Nanobody variants against an IclR-type helix-turn-helix protein

Our target is an HTH IclR-type domain-containing protein from Thermococci, or possibly one domain of it: MKNVKVLEALGDGPKTIEEIAEKTGVPAMEVRRYLLRFVEQGKVESYQKDGKLYWKLKEKDELEEEFKYV

Our starting binder is a nanobody of 122 residues: QVQLQESGGGLVQPGGSLRLSCAASGFTFSLYAMSWVRQAPGEGREWVSYISPIRGATNYARSVKGRFTIARDNVKNTLYLLMDSLKSDDTAVYYCARHRKFRLSLDNIDHWGQGTQVTVSS

In silico complex, binder last:
């Protein structure tokens, strides 16, 4: 599935849309649409560095402790 | 329709081991963070373990760390909990839970399984 490939491409670090498209074979316009949907879902975020827009997973290395009760 | 079905619970002696499974269907499993949550009789639900879908990052409640292992198989759409060194305090119904977002929070859980009973007694 193209959306899964786009998300998996971020597994080893942040990337630009062009880098994701190259890695996945998914057209850049579709990559952008998937990333925006992932942002809405709290799965991905973006930031600027050196004039480029990078996208990264919102998966954390350390997780906050949950409340014991729901 | 999202479905989560747990299995593998049962009666076990202290120090024993069990493997729980959760079969997922009706959604793209590999996009979702998942948790195990347990509930002992007369208590609230206690989060047990979490696994992220892409990096496979895991986290554990302090009470189970070093004894329990969460794992997932994104090809078979199955979540696992490997439980070793079981104690009477581990007796509970164990639920498979899907997170709406990657952030670990009970507020993010949008779907629950039916639960599977684990009983640790001599």
């Amino acid at each position: 599935m193209k959306n899964v490939k786009v998300l998996e491409a971020l597994g080893d670090g942040p990337k630009t849309i062009e880098e994701i498209a190259e890695k996945t074979g998914v057209p850049a316009m579709e990559v952008r649409r998937y990333l925006l949907r992932f942002v809405e879902q709290g799965k991905v975020e973006s930031y600027q560095k050196d004039g480029k827009l990078y996208w990264k997973l919102k998966e954390k290395d350390e997780l906050e402790e949950e409340f014991k009760y729901v | 329709q999202v479905q989560l079905q747990e299995s593998g619970g049962g009666l076990v002696q202290p120090g024993g081991s069990l493997r729980l499974s959760c079969a997922a269907s009706g959604f793209t499993f590999s996009l979702y963070a998942m948790s195990w949550v347990r509930q002992a009789p007369g208590e609230g639900r206690e989060w047990v373990s979490y696994i992220s879908p892409i990096r496979g990052a895991t986290n554990y409640a302090r009470s189970v760390k070093g004894r329990f292992t969460i794992a997932r198989d994104n090809v078979k759409n199955t979540l696992y909990l490997l439980m070793d060194s079981l104690k009477s305090d581990d007796t509970a119904v164990y639920y498979c839970a899907r997170h709406r977002k990657f952030r670990l929070s009970l507020d993010n859980i949008d779907h629950w399984g039916q639960g599977t009973q684990v009983t640790v007694s001599s």

Let us look at the site, numbering each chain sequentially rather than by an antibody scheme. In the binder's CDR1, L31 rests on the target's helical residues V4, L7 and F38. CDR2 gathers around a target loop carrying E59 and L63, while CDR3 meets another at G42 and K43. Every complex here is a computed model, and every outcome is a prediction rather than a measurement. Each mutant is built on the best binder so far, which we call the working design.

We begin in CDR3 with K to L at position 101, which is predicted to bind far worse. The lysine lies against the target's G42, and with leucine the binder cannot be placed reliably. Perhaps this spot beside the loop backbone suits a polar side chain.

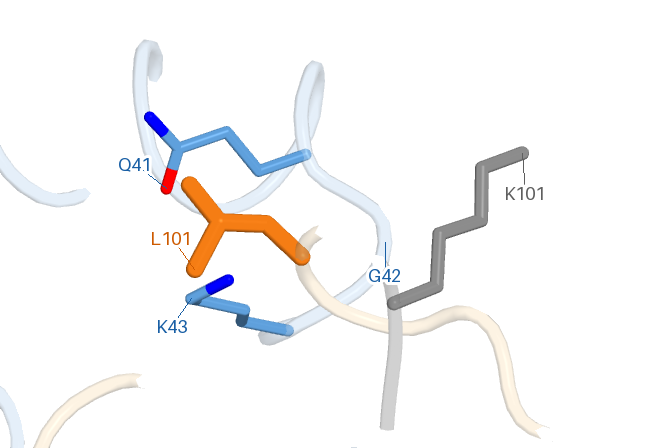
K to L at position 101 is overlaid on the earlier pose, with the old side chain gray, the new one orange and target Q41, G42 and K43 blue. These views use one predicted model apiece and draw its polar contacts as dashes; only those that persist from model to model count as bonds in the text.

Nearby, L to E at position 104 is predicted to be tolerated, ranking about the same. Neither side chain keeps a steady hold on the target, which may be why the charge matters little. The working design keeps its leucine.

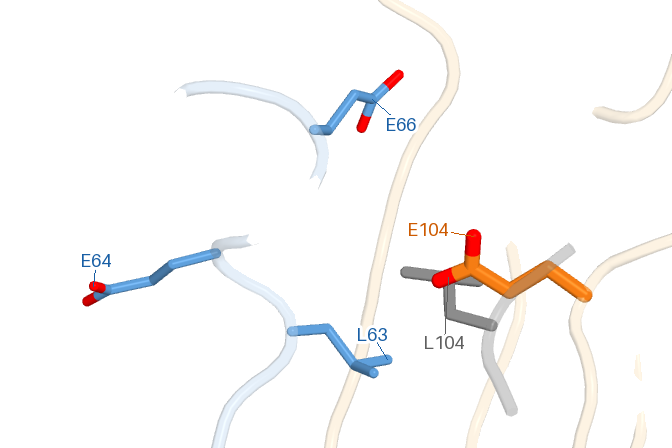
L to E at position 104 appears with target L63, E64 and E66.

Now take S to N at position 52, in CDR2, with F to Y at position 102, in CDR3. This mutant underperforms badly in silico. The serine hydrogen-bonds to the target's E59, and the phenylalanine leans on both E59 and K43. With both replaced, no dependable complex emerges, and we cannot divide the blame.

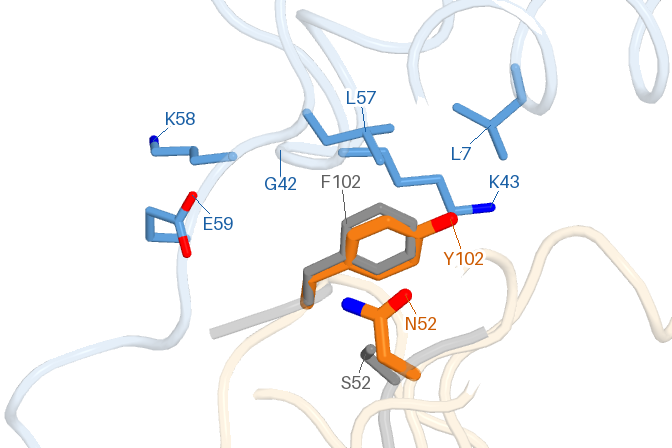
S to N at position 52 and F to Y at position 102 appear with target K43 and E59.

Combining S to K at position 52 with P to I at position 53 is predicted to be severely damaging. It removes the hydroxyl that bonds to the target's E59 and a proline that grazes the same residue, leaving the pose uncertain. Offering a positive charge near that glutamate is apparently not enough.

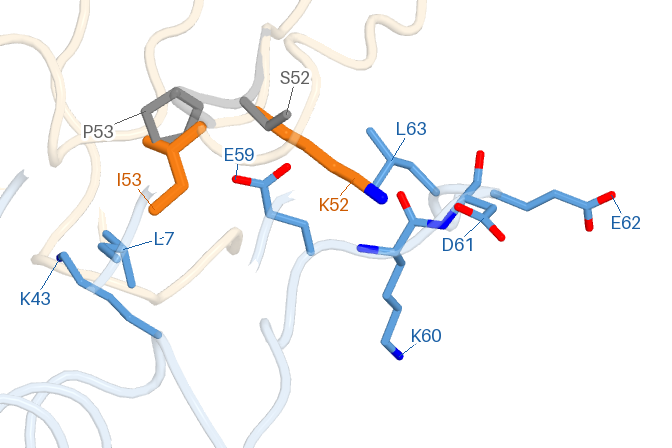
S to K at position 52 and P to I at position 53 are overlaid near target E59.

The mutant with S to Y at position 30 and S to Y at position 105 is predicted to bind much worse. The first serine, in CDR1, only brushes the target's V4, and the second, in CDR3, has no lasting partner. Either ring might cause crowding, but without a credible pose we cannot tell.

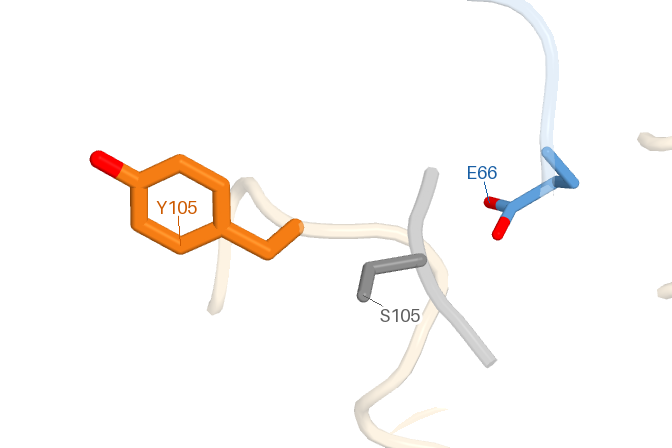
S to Y at position 105 is overlaid near target E66.

Next, K to N at position 101 is predicted to be advantageous. Asparagine keeps the contact with the target's G42, and the binder's L31 gains a backbone hydrogen bond to the target's K43. A shorter polar side chain may let the surfaces settle closer. We carry N101 forward.

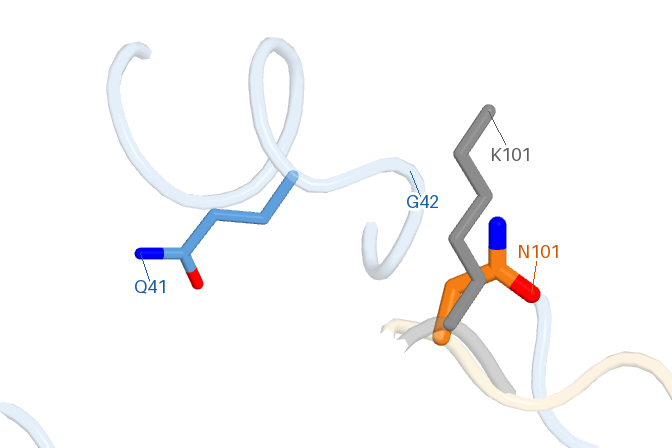
K to N at position 101 appears with target Q41 and G42.

In CDR2, P to Y at position 53 underperforms this new working design by a wide margin in silico. Proline hardly reaches the target's E59, yet the tyrosine mutant has no convincing pose. So faint a contact does not explain the loss, which may reflect loop shape or limited room.

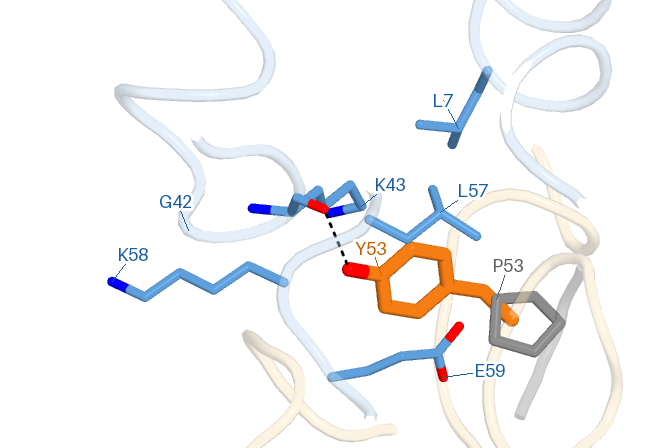
P to Y at position 53 appears with target L7, L57 and E59.

With F to N at position 102, predicted binding is far worse. In the working design the ring lies against the target's K43, K58 and E59, and without it the placement becomes unreliable. Those charged residues have hydrocarbon stems, which probably suit a broad nonpolar face better than a small amide.

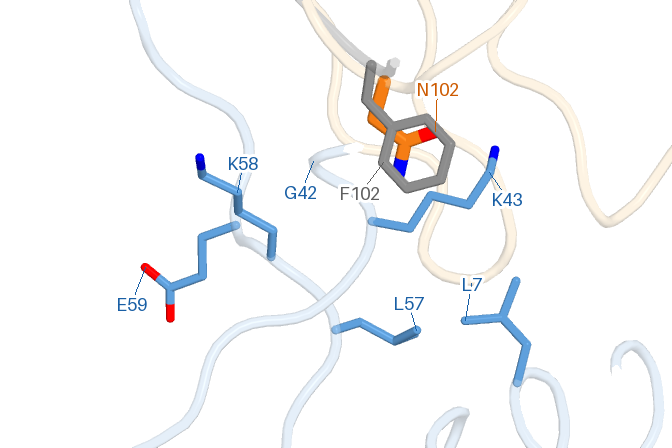
F to N at position 102 appears with target K43, K58 and E59.

The replacement F to V at position 102 is also predicted to be highly damaging. Valine is nonpolar, but no trustworthy complex forms to replace the ring's contacts with target K43, K58 and E59. Size and flatness seem to count as well.

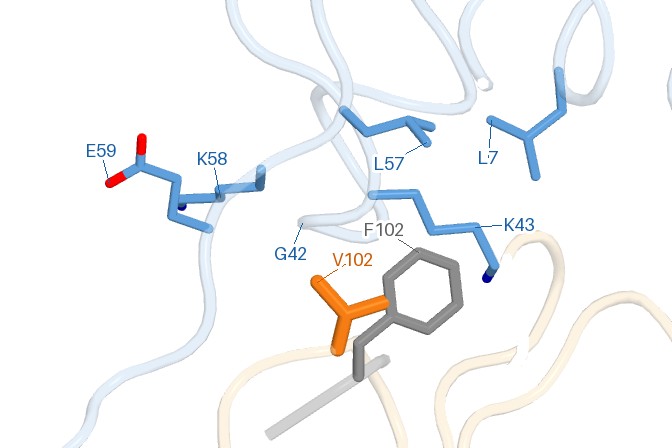
F to V at position 102 appears with target K43, K58 and E59.

Back in CDR2, P to R at position 53 is predicted to bind much worse. A compact ring at the edge of the target's E59 becomes a long, flexible cation, and the pose is left unresolved. Any attraction to the glutamate appears unable to compensate.

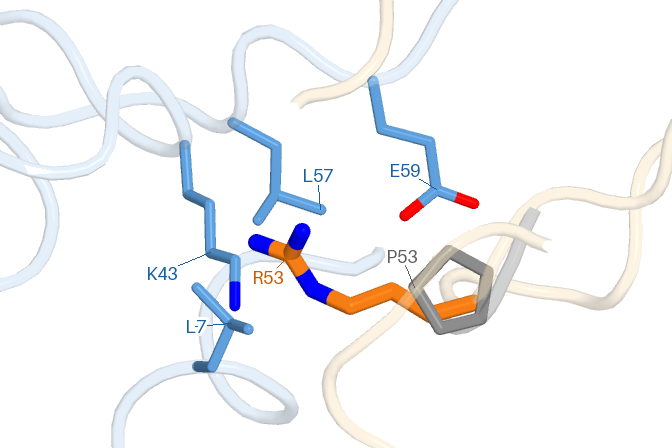
P to R at position 53 is overlaid near target L7, L57 and E59.

On its own, F to Y at position 102 underperforms in silico. Tyrosine still meets the target's K43 and E59 but loses K58, and the binder's L31 loses its backbone bond to K43. New contacts, from binder P53 to target E59 and from binder H99 and L106 to target F67, do not make up the difference. The drop is milder than with asparagine or valine, suggesting that the ring helps while the hydroxyl disturbs its fit.

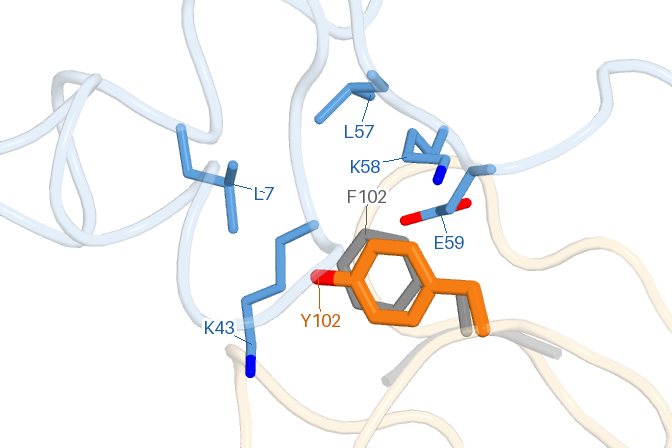
F to Y at position 102 appears with target K43, K58 and E59.

Moving one residue back, N to Y at position 101 is predicted to be damaging. Asparagine touches the target's G42, whereas tyrosine reaches both G42 and Q41, so lost contact is not the explanation. The result does fit a preference for something small and polar here.

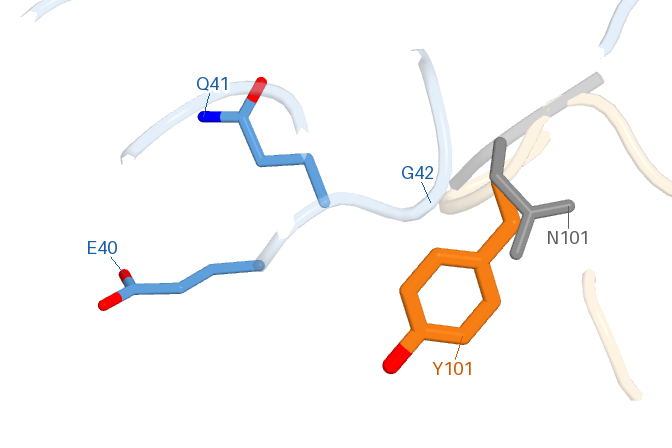
N to Y at position 101 appears with target E40, Q41 and G42.

Together, N to W at position 59 and L to F at position 106 outperform the working design in silico. In CDR2, the asparagine touches the target's L63 and F67, while tryptophan covers L63 and E64. The binder's A57 now meets L63 too. In CDR3, neither residue at 106 holds a steady contact. Better burial of the target's leucine is plausible, but neither replacement is tested alone, and both go forward.

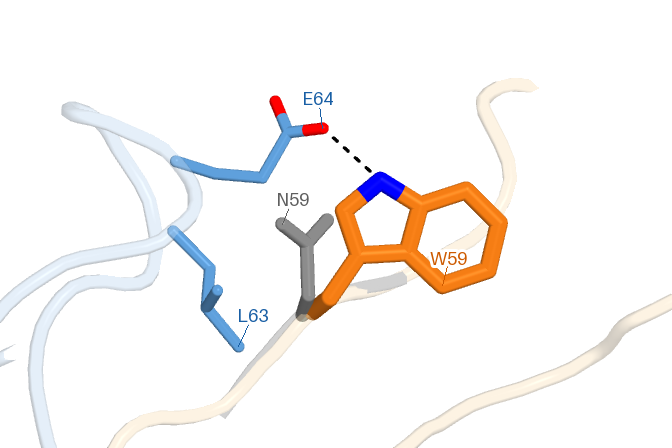
N to W at position 59 appears with target L63 and E64, the old binder overlaid on the new pose.

For I to R at position 54, the prediction is far worse binding. Isoleucine nestles among the target's L7, E8, L57 and E59, with a backbone hydrogen bond to E59. The arginine mutant finds no clear pose, possibly because a long, charged side chain fits poorly against two leucines.

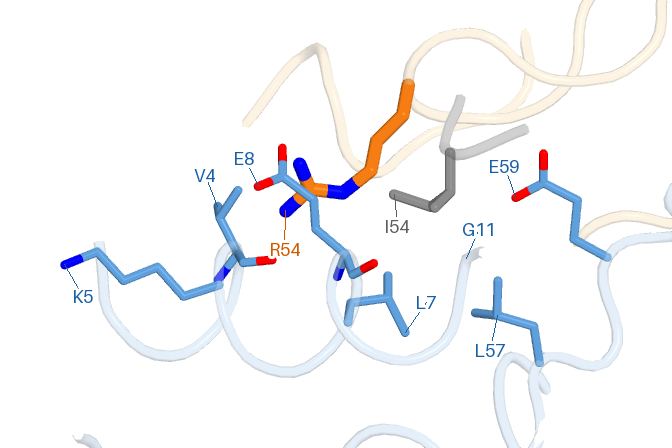
I to R at position 54 is overlaid near target L7, E8 and L57.

Further along CDR2, A to T at position 57 is predicted to bind better. Alanine touches only the target's L63. Threonine keeps that contact, adds D61 and E62, and hydrogen-bonds to the backbone of K60 and D61. Its hydroxyl seems well placed to satisfy this loop's polar main chain, and T57 joins the working design.

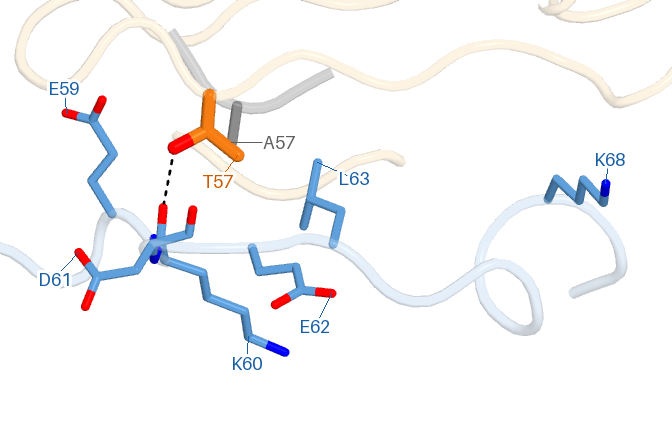
A to T at position 57 appears with target K60, D61, E62 and L63.

The mutant with I to T at position 54 underperforms heavily in silico. Isoleucine's fit against target L7, E8 and L57 gives way to an uncertain placement. Threonine is similarly branched but smaller and more polar, so, taken with arginine, it suggests a need for nonpolar bulk.

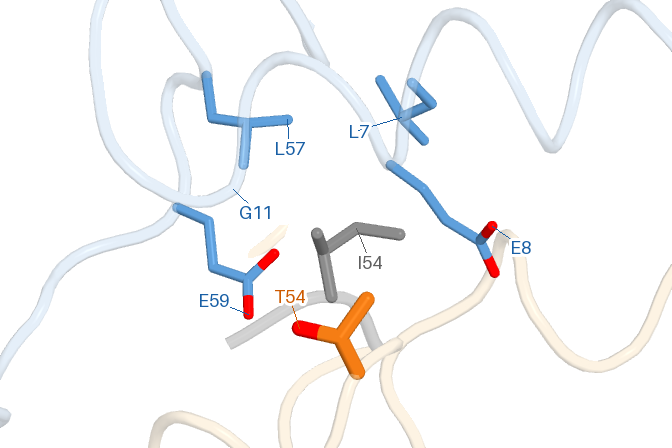
I to T at position 54 is overlaid near target L7, E8 and L57.

Next door, R to F at position 55 is predicted to be strongly damaging. Arginine hydrogen-bonds to the target's backbone at G11 and E59 and forms a salt bridge with D61. Phenylalanine lies against much the same surface and keeps the main-chain bond to E59, but it cannot make those side-chain bonds. The binder's T57 also loses its bond to target D61. Surface contact seems a poor substitute for this polar network.

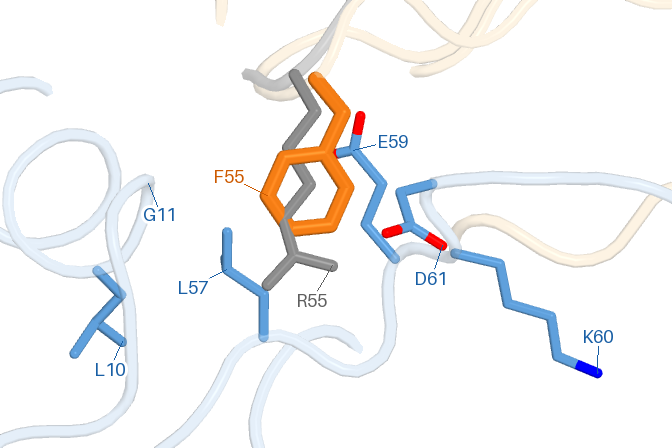
R to F at position 55 appears with target G11, E59 and D61.

With P to H at position 53, the binder is predicted to bind far worse. Proline's glancing contact with target E59 again gives way to an unsettled pose. Tyrosine, arginine and histidine are all larger and all free the backbone, so either crowding or altered loop shape could be responsible.

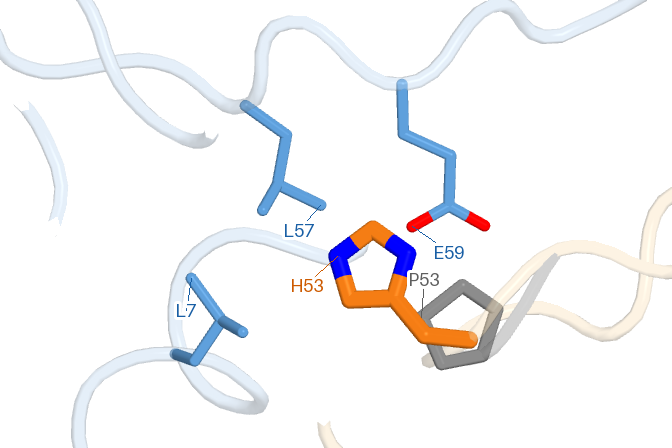
P to H at position 53 is overlaid near target L7, L57 and E59.

The best design overall carries T57, W59, N101 and F106, and is predicted to bind far better than the start, with a confidently modelled interface: QVQLQESGGGLVQPGGSLRLSCAASGFTFSLYAMSWVRQAPGEGREWVSYISPIRGTTWYARSVKGRFTIARDNVKNTLYLLMDSLKSDDTAVYYCARHRNFRLSFDNIDHWGQGTQVTVSS

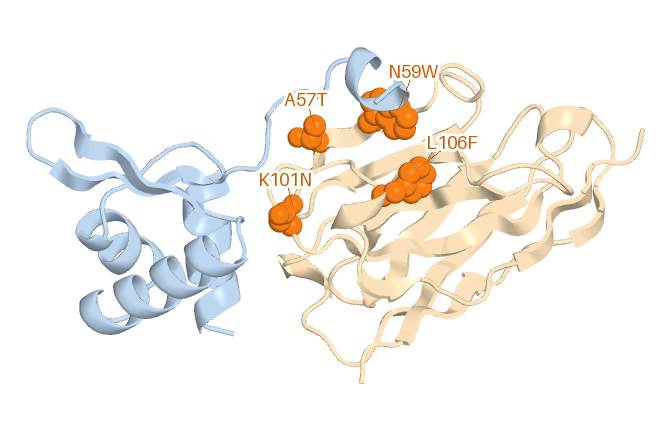
The whole final complex shows the target in pale blue, the binder in pale orange and the side chains that differ from the start as orange spheres.

So what does this target want? The predictions favor a CDR2 that grips the target loop from E59 to L63. On the binder, that means nonpolar I54 against the target's leucines, R55 for backbone bonds and a salt bridge, and small hydroxyl side chains at 57 and probably 52, with proline kept at 53. They also favor W59 and F106, though only as a tested pair.

Elsewhere on the binder, L31 covers a hydrophobic patch on the target's helices, while the models prefer a small polar residue at 101 and phenylalanine at 102. They advise against larger residues at 53, polar or charged ones at 54, a nonpolar ring at 55, hydrophobic bulk at 101, and removing or hydroxylating the ring at 102.